Biochemist: The target is a DUF1318 domain-containing protein from Dissulfuribacter thermophilus: MFFVGMNYSAFAVDPIKEAKARMLKRIPAILELKQKGIVGENNRGFLELIRQDKRAKKLVDDENRDRRIIYAFISKQQGVSIDVVERLRAKQIRHKARPGEWLQDQTGRWYKKR

The starting nanobody, numbered sequentially, is: QVQLVESGGGLVQPGGSLRLSCAASGFTISDYNMYWVRQAPGKGPEWLSHMGLGGINTKYTDSVKGRFTISRDNAKNTLYLQMNSLKPDDTAVYYCVAVDIFDEEIKYWGQGTQVTVSS

Predicted complex (target, then binder):
């Protein structure tokens, strides 16, 4: 059922730290899927499937859920709309992406980074 | 090709004023937490003030609060520090610094401009 003596409120104290930890753990899997051309980075700072893949879809949904947690936190911290944060992160991701990765430009067009 | 270039420093008498500029190239300053940092001879860096993305979240350290004002001109991609009521203790090299909002790491340091407050 649940662990006797455990303080469940302590596990909810820092959802940002928890989201970052899950995201860190997913990095190798994300890099592999990007290399295979299965996922790409959209222009709002989220992963998207480039090709259908049911296993990749779960990973994408889980990663995007955590990214949204981070973006909402920064939006509140910085006093700007979440859209500003999302577009800024997308810009950073496009800059840092490796050649061959799928990216989305500002007009919504998908391309492979050269 | 990324640069932060400070200017506007110089020699000024106590009680005087200076306006520092920090011109950025190769990146957009409104994408970062932008800081003014100074370092006096023989001392560690002092983080004076910063401006967040929206331009409304400004902070100042107690030693300069009320005397210094941080501002930003996004069209010129330039950060400013208006320094009034200068004191000899304000003598330092002044730097602008860009800090990433996602990982809180320093991304860019400026070259620095010397401010000397002396009679």
């Amino acid at each position: 059922m649940f662990f006797v003596g455990m303080n469940y409120s302590a596990f909810a104290v820092d959802p940002i730290k928890e989201a970052k930890a899950r995201m860190l753990k997913r990095i190798p899997a994300i890099l592999e899927l990007k290399q295979k051309g299965i996922v790409g980075e959209n222009n709002r700072g989220f992963l998207e499937l480039i090709r259908q893949d049911k296993r990749a879809k779960k990973l994408v949904d889980d990663e995007n859920r955590d990214r949204r947690i981070i973006y909402a936190f920064i939006s509140k911290q910085q006093g700007v709309s979440i859209d500003v944060v999302e577009r800024l992160r997308a810009k950073q991701i496009r800059h840092k992406a490796r050649p061959g990765e799928w990216l989305q430009d500002q007009t919504g067009r998908w391309y492979k980074k050269r | 090709q990324v640069q932060l270039v400070e200017s506007g420093g110089g020699l000024v008498q106590p009680g005087g004023s200076l306006r520092l500029s920090c011109a950025a190239s190769g990146f957009t300053i409104s994408d970062y937490n932008m800081y003014w940092v100074r370092q006096a001879p023989g001392k560690g860096p002092e983080w004076l003030s910063h401006m967040g993305l929206g331009g409304i979240n400004t902070k100042y350290t107690d030693s300069v609060k009320g005397r210094f004002t941080i501002s930003r001109d996004n069209a010129k991609n330039t950060l400013y520090l208006q320094m009034n009521s200068l004191k000899p203790d304000d003598t330092a090299v002044y730097y602008c610094v860009a800090v990433d909002i996602f990982d809180e790491e320093i991304k860019y340091w400026g070259q620095g401009t010397q401010v000397t407050v002396s009679s």

How does it sit?

Structural biologist: Every structure and outcome here is a computed prediction, not a measurement. In CDR3, Phe102 nestles among the target's helical Tyr71, Ile74, Val85, Leu88, Arg89 and Gln92, while Ile101 meets Ile74 and Leu88. Nanobody Asn33 and the Leu53 backbone hydrogen-bond to target Gln78, and Asp31 forms a salt bridge with target Lys91.

Biochemist: Does binding rise with tyrosine in place of Asn33, leucine in place of Ile101 and tyrosine in place of Glu104?

Structural biologist: No, predicted binding falls sharply, so we keep the starting design. No reliable pose emerges, leaving it unclear which mutation is responsible.

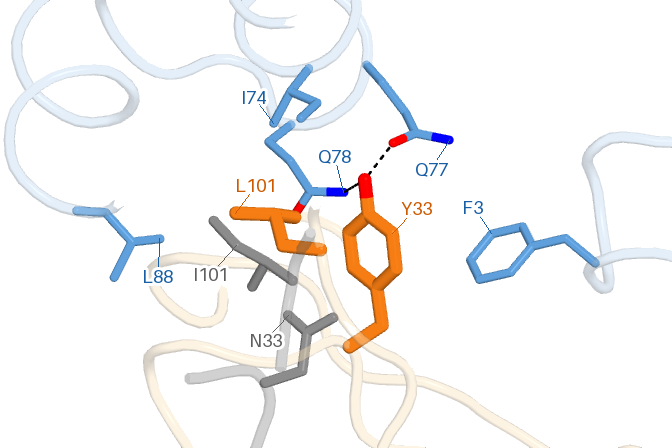
Leucine at 101 and tyrosine at 33 near target Ile74, Gln78 and Leu88, with old side chains gray, new ones orange and target residues blue. Only one of the repeated predictions is pictured each time, with dashes for its possible hydrogen bonds; the description keeps to bonds found in a majority of the models.

Biochemist: Could serine in place of Tyr35 weaken the interaction?

Structural biologist: Unlikely; it is predicted to strengthen it, making this the best design so far. Neither side chain holds a contact, but nanobody Asn57 gains a hydrogen bond to the target's Gln77 backbone. Removing the ring may help neighbouring loops settle.

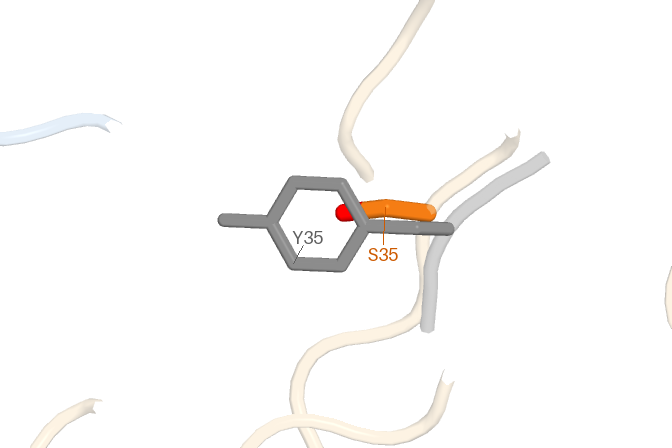
Serine in place of Tyr35, with no target residue close enough to draw.

Biochemist: Could phenylalanine in place of Ile29, isoleucine in place of Asn57 and valine in place of Ile101 boost affinity?

Structural biologist: Yes, a boost is predicted, and all three carry forward. Ile57 trades that new hydrogen bond for packing against target Gln78. The shorter Val101 keeps target Leu88 but loses Ile74, and position 29 still has no lasting contact. No single mutation can take the credit.

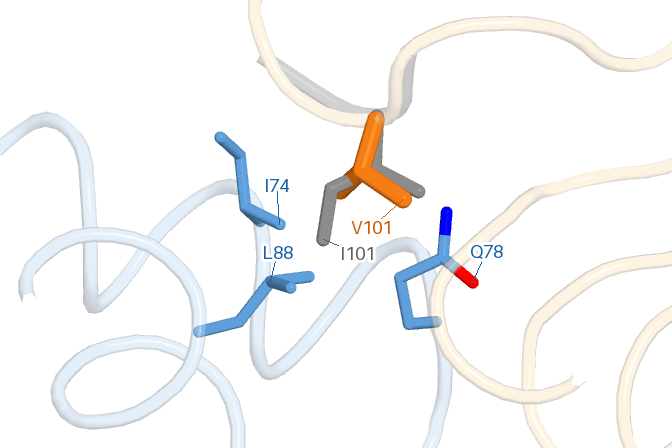
Valine in place of Ile101, beside target Ile74, Gln78 and Leu88.

Biochemist: Does binding rise with serine in place of Asn33, methionine in place of Leu53 and tyrosine in place of Phe102?

Structural biologist: No, modelled binding falls, so these are dropped. The nanobody shifts, and Ser33 lacks the hydrogen bond to target Gln78. Met53 additionally reaches target Val80 and Leu88, but Tyr102 loses Val85, Leu88 and Gln92. Its hydroxyl may suit that largely nonpolar site poorly, though this step cannot isolate it.

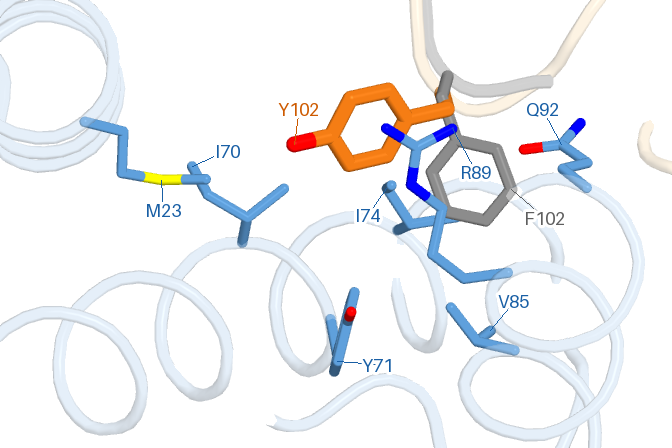
Tyrosine in place of Phe102, among target Tyr71, Ile74, Val85 and Arg89.

Biochemist: Could methionine in place of both Asp31 and Phe102, with tyrosine in place of Glu104, weaken the interaction?

Structural biologist: Yes, severely in the prediction, and none is kept. Together they remove the side chains that supplied the salt bridge to target Lys91, the central ring and a hydrogen bond to target Gln77. No credible pose remains to interpret.

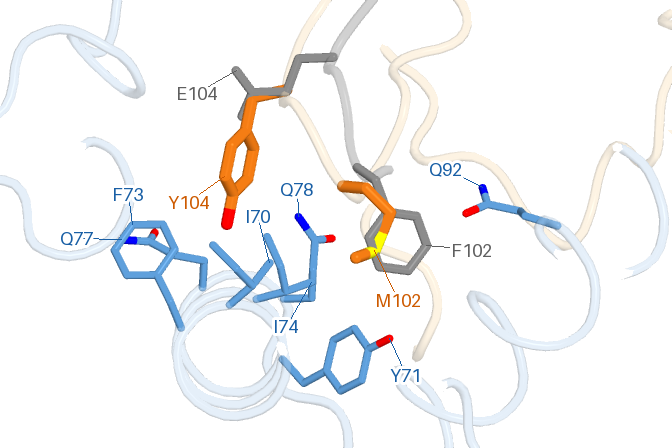
Methionine at 102 and tyrosine at 104, near target Tyr71, Ile74 and Gln77.

Biochemist: Could methionine in place of Phe102 boost affinity on its own?

Structural biologist: No, it is expected to reduce binding, so phenylalanine stays. Methionine keeps target Ile74, Val85, Leu88 and Arg89 but loses Tyr71 and Gln92, and the pose moves. A broad, flat ring apparently fills this site better than a flexible chain.

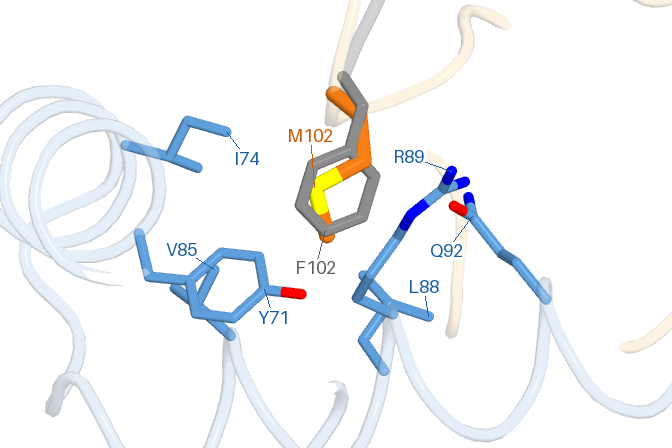
Methionine in place of Phe102, among target Tyr71, Ile74, Leu88 and Gln92.

Biochemist: Does binding rise on returning to tyrosine in place of Ser35?

Structural biologist: No, computed binding falls, and serine stays. Tyrosine again has no stable target contact, but the nanobody repositions and its Glu104 loses the hydrogen bond to target Gln77. Bulk here seems to act indirectly.

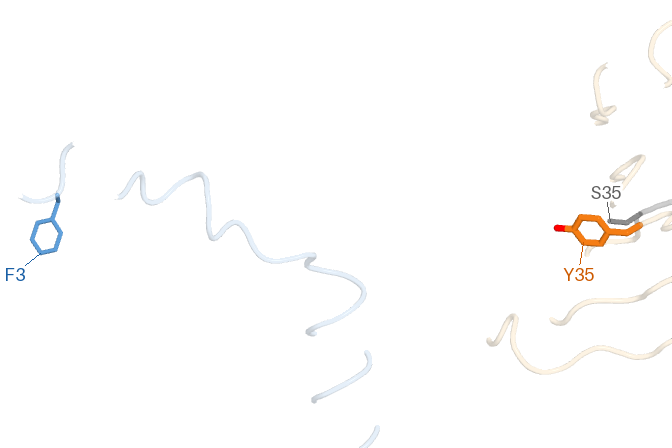
Tyrosine in place of Ser35, near target Phe3.

Biochemist: Could leucine in place of Ser35, serine in place of Gly52 and tyrosine in place of Ile106 weaken the interaction?

Structural biologist: Yes, the predicted loss is large, and all are discarded. Ser52 gains a hydrogen bond to the target's Gln78 backbone, but position 106 loses target Phe3, and Glu104 again lets go of target Gln77. Leu35 makes no lasting contact; its bulk may contribute.

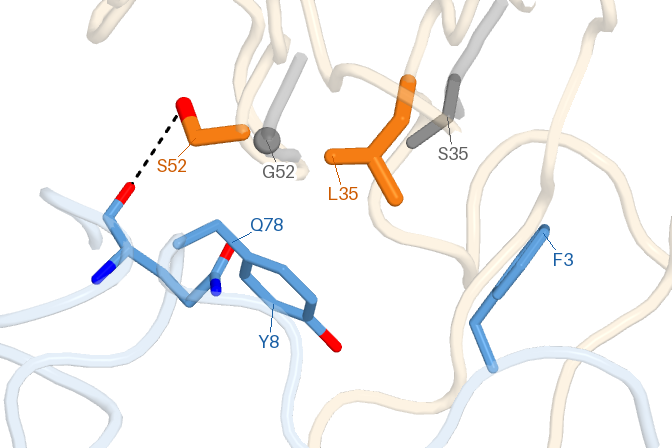
Serine at 52 and leucine at 35, near target Phe3, Tyr8 and Gln78.

Biochemist: Could serine in place of Asn33 boost affinity by itself?

Structural biologist: Yes, it is predicted to, and this becomes the best design so far. Serine only grazes target Gln78, giving up asparagine's hydrogen bond. As the pose adjusts, Leu53 gains target Val80, and Val101 exchanges target Leu88 for Ile74. The smaller side chain may permit better packing nearby.

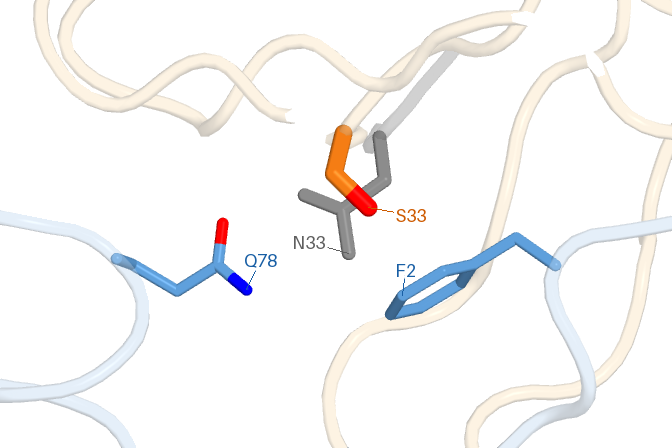
Serine in place of Asn33, near target Phe2 and Gln78.

Biochemist: Does binding rise with glutamine in place of Ile57, phenylalanine in place of Lys59 and serine in place of Val101?

Structural biologist: No, predicted binding drops steeply, so none survives. Gln57 swaps packing on target Gly79 for hydrogen bonds to the backbone of Lys76 and Gln77, and Phe59 finds no steady partner. Ser101 merely brushes target Ile74 and Gln78, where valine packed. Lost nonpolar contact may outweigh the new bonds.

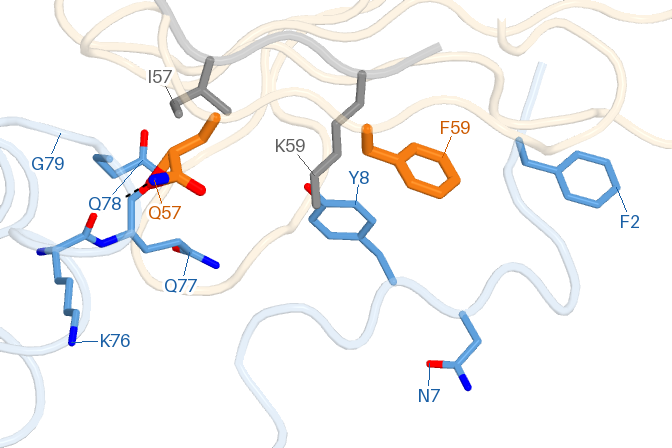
Glutamine at 57 and phenylalanine at 59, near target Lys76, Gln77, Gln78 and Gly79.

Biochemist: Could glycine in place of Glu104 weaken the interaction?

Structural biologist: Unlikely; modelled binding stays similar, and the best design so far is unchanged. The hydrogen bond to target Gln77 disappears, while nanobody Lys59 picks up target Phe11 in a shifted pose. That bond looks dispensable, or is compensated.

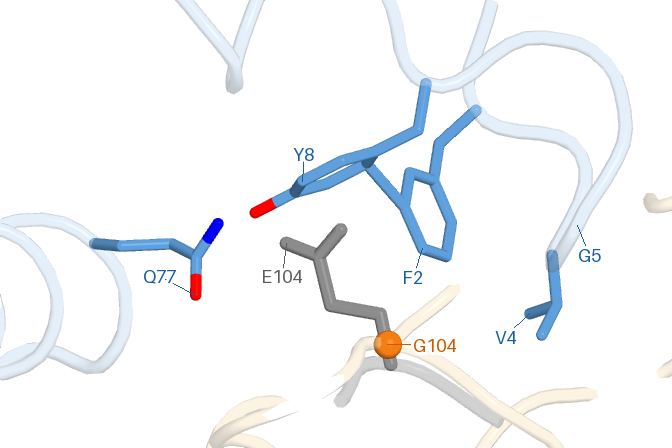
Glycine in place of Glu104, near target Tyr8 and Gln77.

Biochemist: Could glutamate in place of Gly52 boost affinity?

Structural biologist: No, it is expected to reduce binding, so glycine stays. Where glycine hardly reached target Gln78, glutamate packs and hydrogen-bonds, and nanobody Gly54 adds a backbone bond there too. These contacts don't explain the loss; partly burying a charge might.

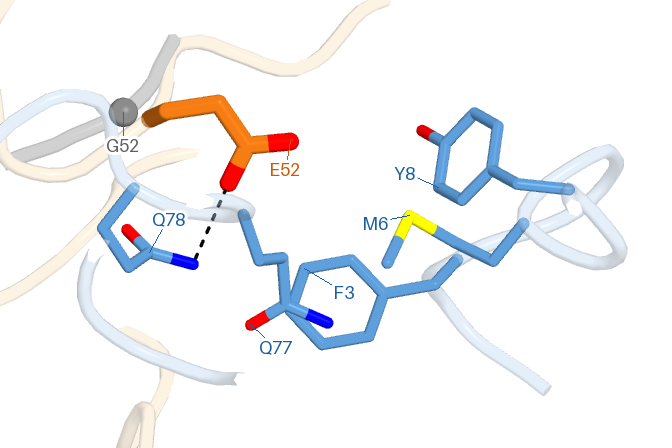
Glutamate in place of Gly52, near target Gln77 and Gln78.

Biochemist: Does binding rise with serine in place of Thr28, glycine in place of Ser33 and asparagine in place of Asp103?

Structural biologist: No, computed binding falls, and the set is dropped. Ser28 loses threonine's hydrogen bond to target Lys91, while Gly33 and Asn103 only skim target Gln78 and Lys96, respectively. The lost bond is one plausible cause.

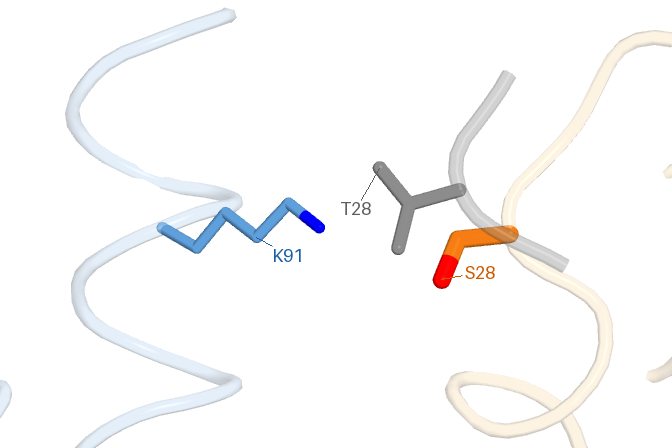
Serine in place of Thr28, beside target Lys91.

Biochemist: Could threonine in place of Leu53 weaken the interaction?

Structural biologist: Yes, weakening is predicted, so leucine stays. The backbone hydrogen bond to target Gln78 survives, but packing against Gln78 and Val80 is gone. Threonine is probably too short and polar.

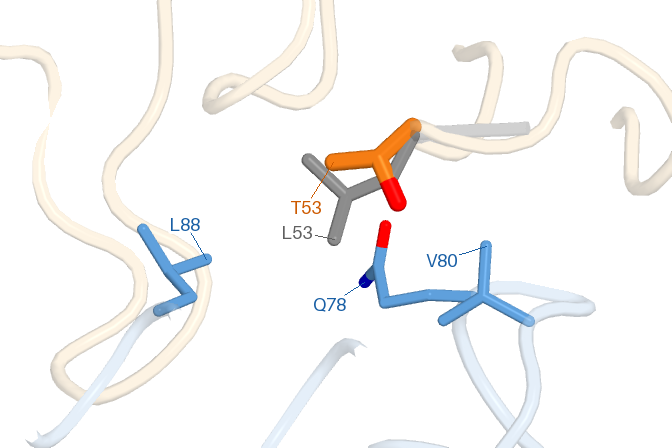
Threonine in place of Leu53, near target Gln78, Val80 and Leu88.

Biochemist: Could glycine in place of Leu53 boost affinity?

Structural biologist: No, it is predicted to reduce binding greatly, and is set aside. The backbone bond persists, but the same packing vanishes and the pose shifts. With no side chain, the loop may also become floppier.

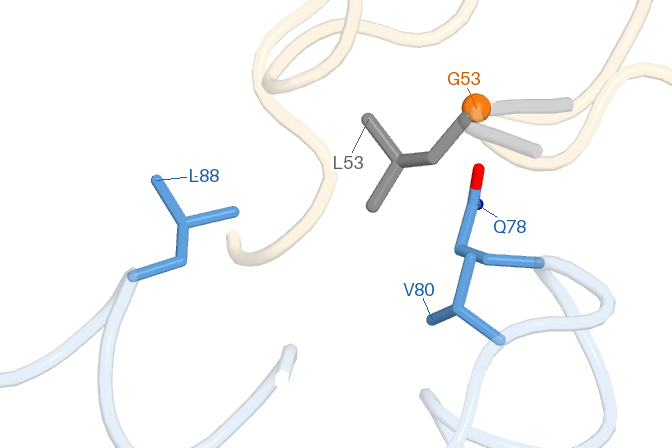
Glycine in place of Leu53, near target Gln78, Val80 and Leu88.

Biochemist: Does binding rise with glutamine in place of Leu53?

Structural biologist: No, modelled binding falls, and leucine remains. Glutamine keeps the backbone bond and packing with target Gln78 but misses Val80, suggesting that length without a nonpolar tip is insufficient. As with threonine and glycine, nanobody Gly54 gains a backbone bond to target Gln78 that fails to compensate.

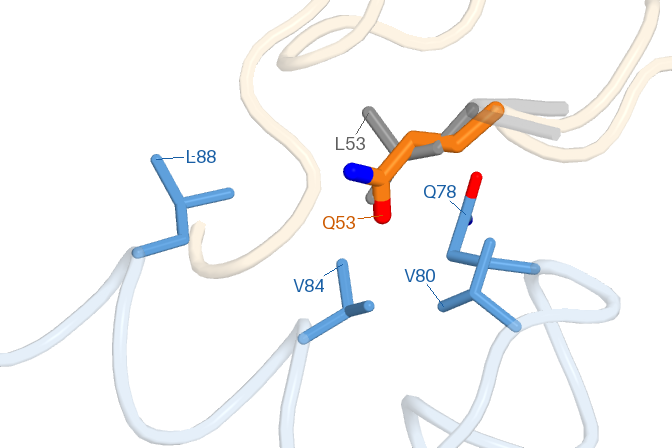
Glutamine in place of Leu53, near target Gln78, Val80 and Leu88.

Biochemist: Could aspartate in place of both Gly54 and Ile57, with isoleucine in place of Val101, weaken the interaction?

Structural biologist: Yes, markedly in the prediction, so none is adopted. Asp54 now meets target Gly79, which position 57 loses. Ile101 adds target Leu88, but Thr28 loses its bond to target Lys91. Placing carboxylates beside an uncharged loop may be costly, though the mutations cannot be separated.

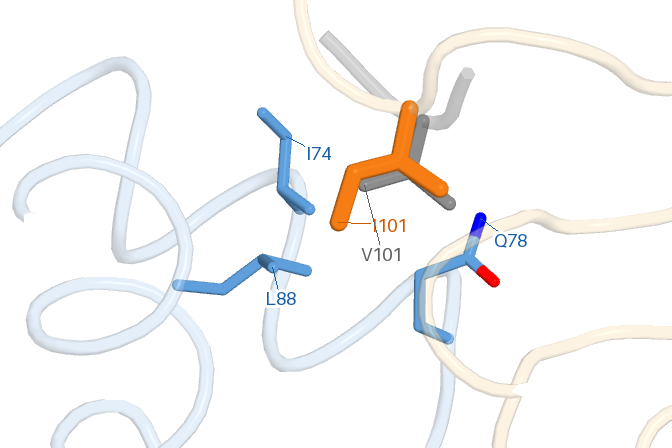
Isoleucine in place of Val101, beside target Ile74, Gln78 and Leu88.

Biochemist: Which design comes out best overall?

Structural biologist: The one carrying Phe29, Ser33, Ser35, Ile57 and Val101, with a confidently modelled interface and far better predicted binding than the start: QVQLVESGGGLVQPGGSLRLSCAASGFTFSDYSMSWVRQAPGKGPEWLSHMGLGGIITKYTDSVKGRFTISRDNAKNTLYLQMNSLKPDDTAVYYCVAVDVFDEEIKYWGQGTQVTVSS

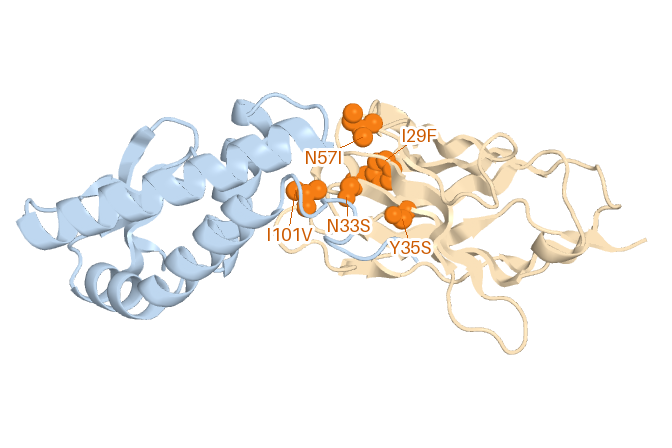
The final complex, target pale blue and nanobody pale orange, with side chains that differ from the start as orange spheres.

Biochemist: What does this target want from a binder?

Structural biologist: The predictions favor nonpolar packing at two sites: phenylalanine at 102 among target Tyr71, Ile74, Val85, Leu88, Arg89 and Gln92, and leucine at 53 against target Gln78 and Val80. Val101 and Ile57 extend that packing, though neither is assessed alone. Around it, Thr28 and Asp31 engage target Lys91, and Asp100 hydrogen-bonds to target Gln92.

They also favor small residues nearby: serine at 33 and 35, and glycine at 52. They disfavor bulk at 35, glutamate at 52, short or polar side chains at 53, and giving up phenylalanine at 102. Extra hydrogen bonds around target Gln78 repeatedly accompany weaker predicted binding, so avoid trading nonpolar packing for them.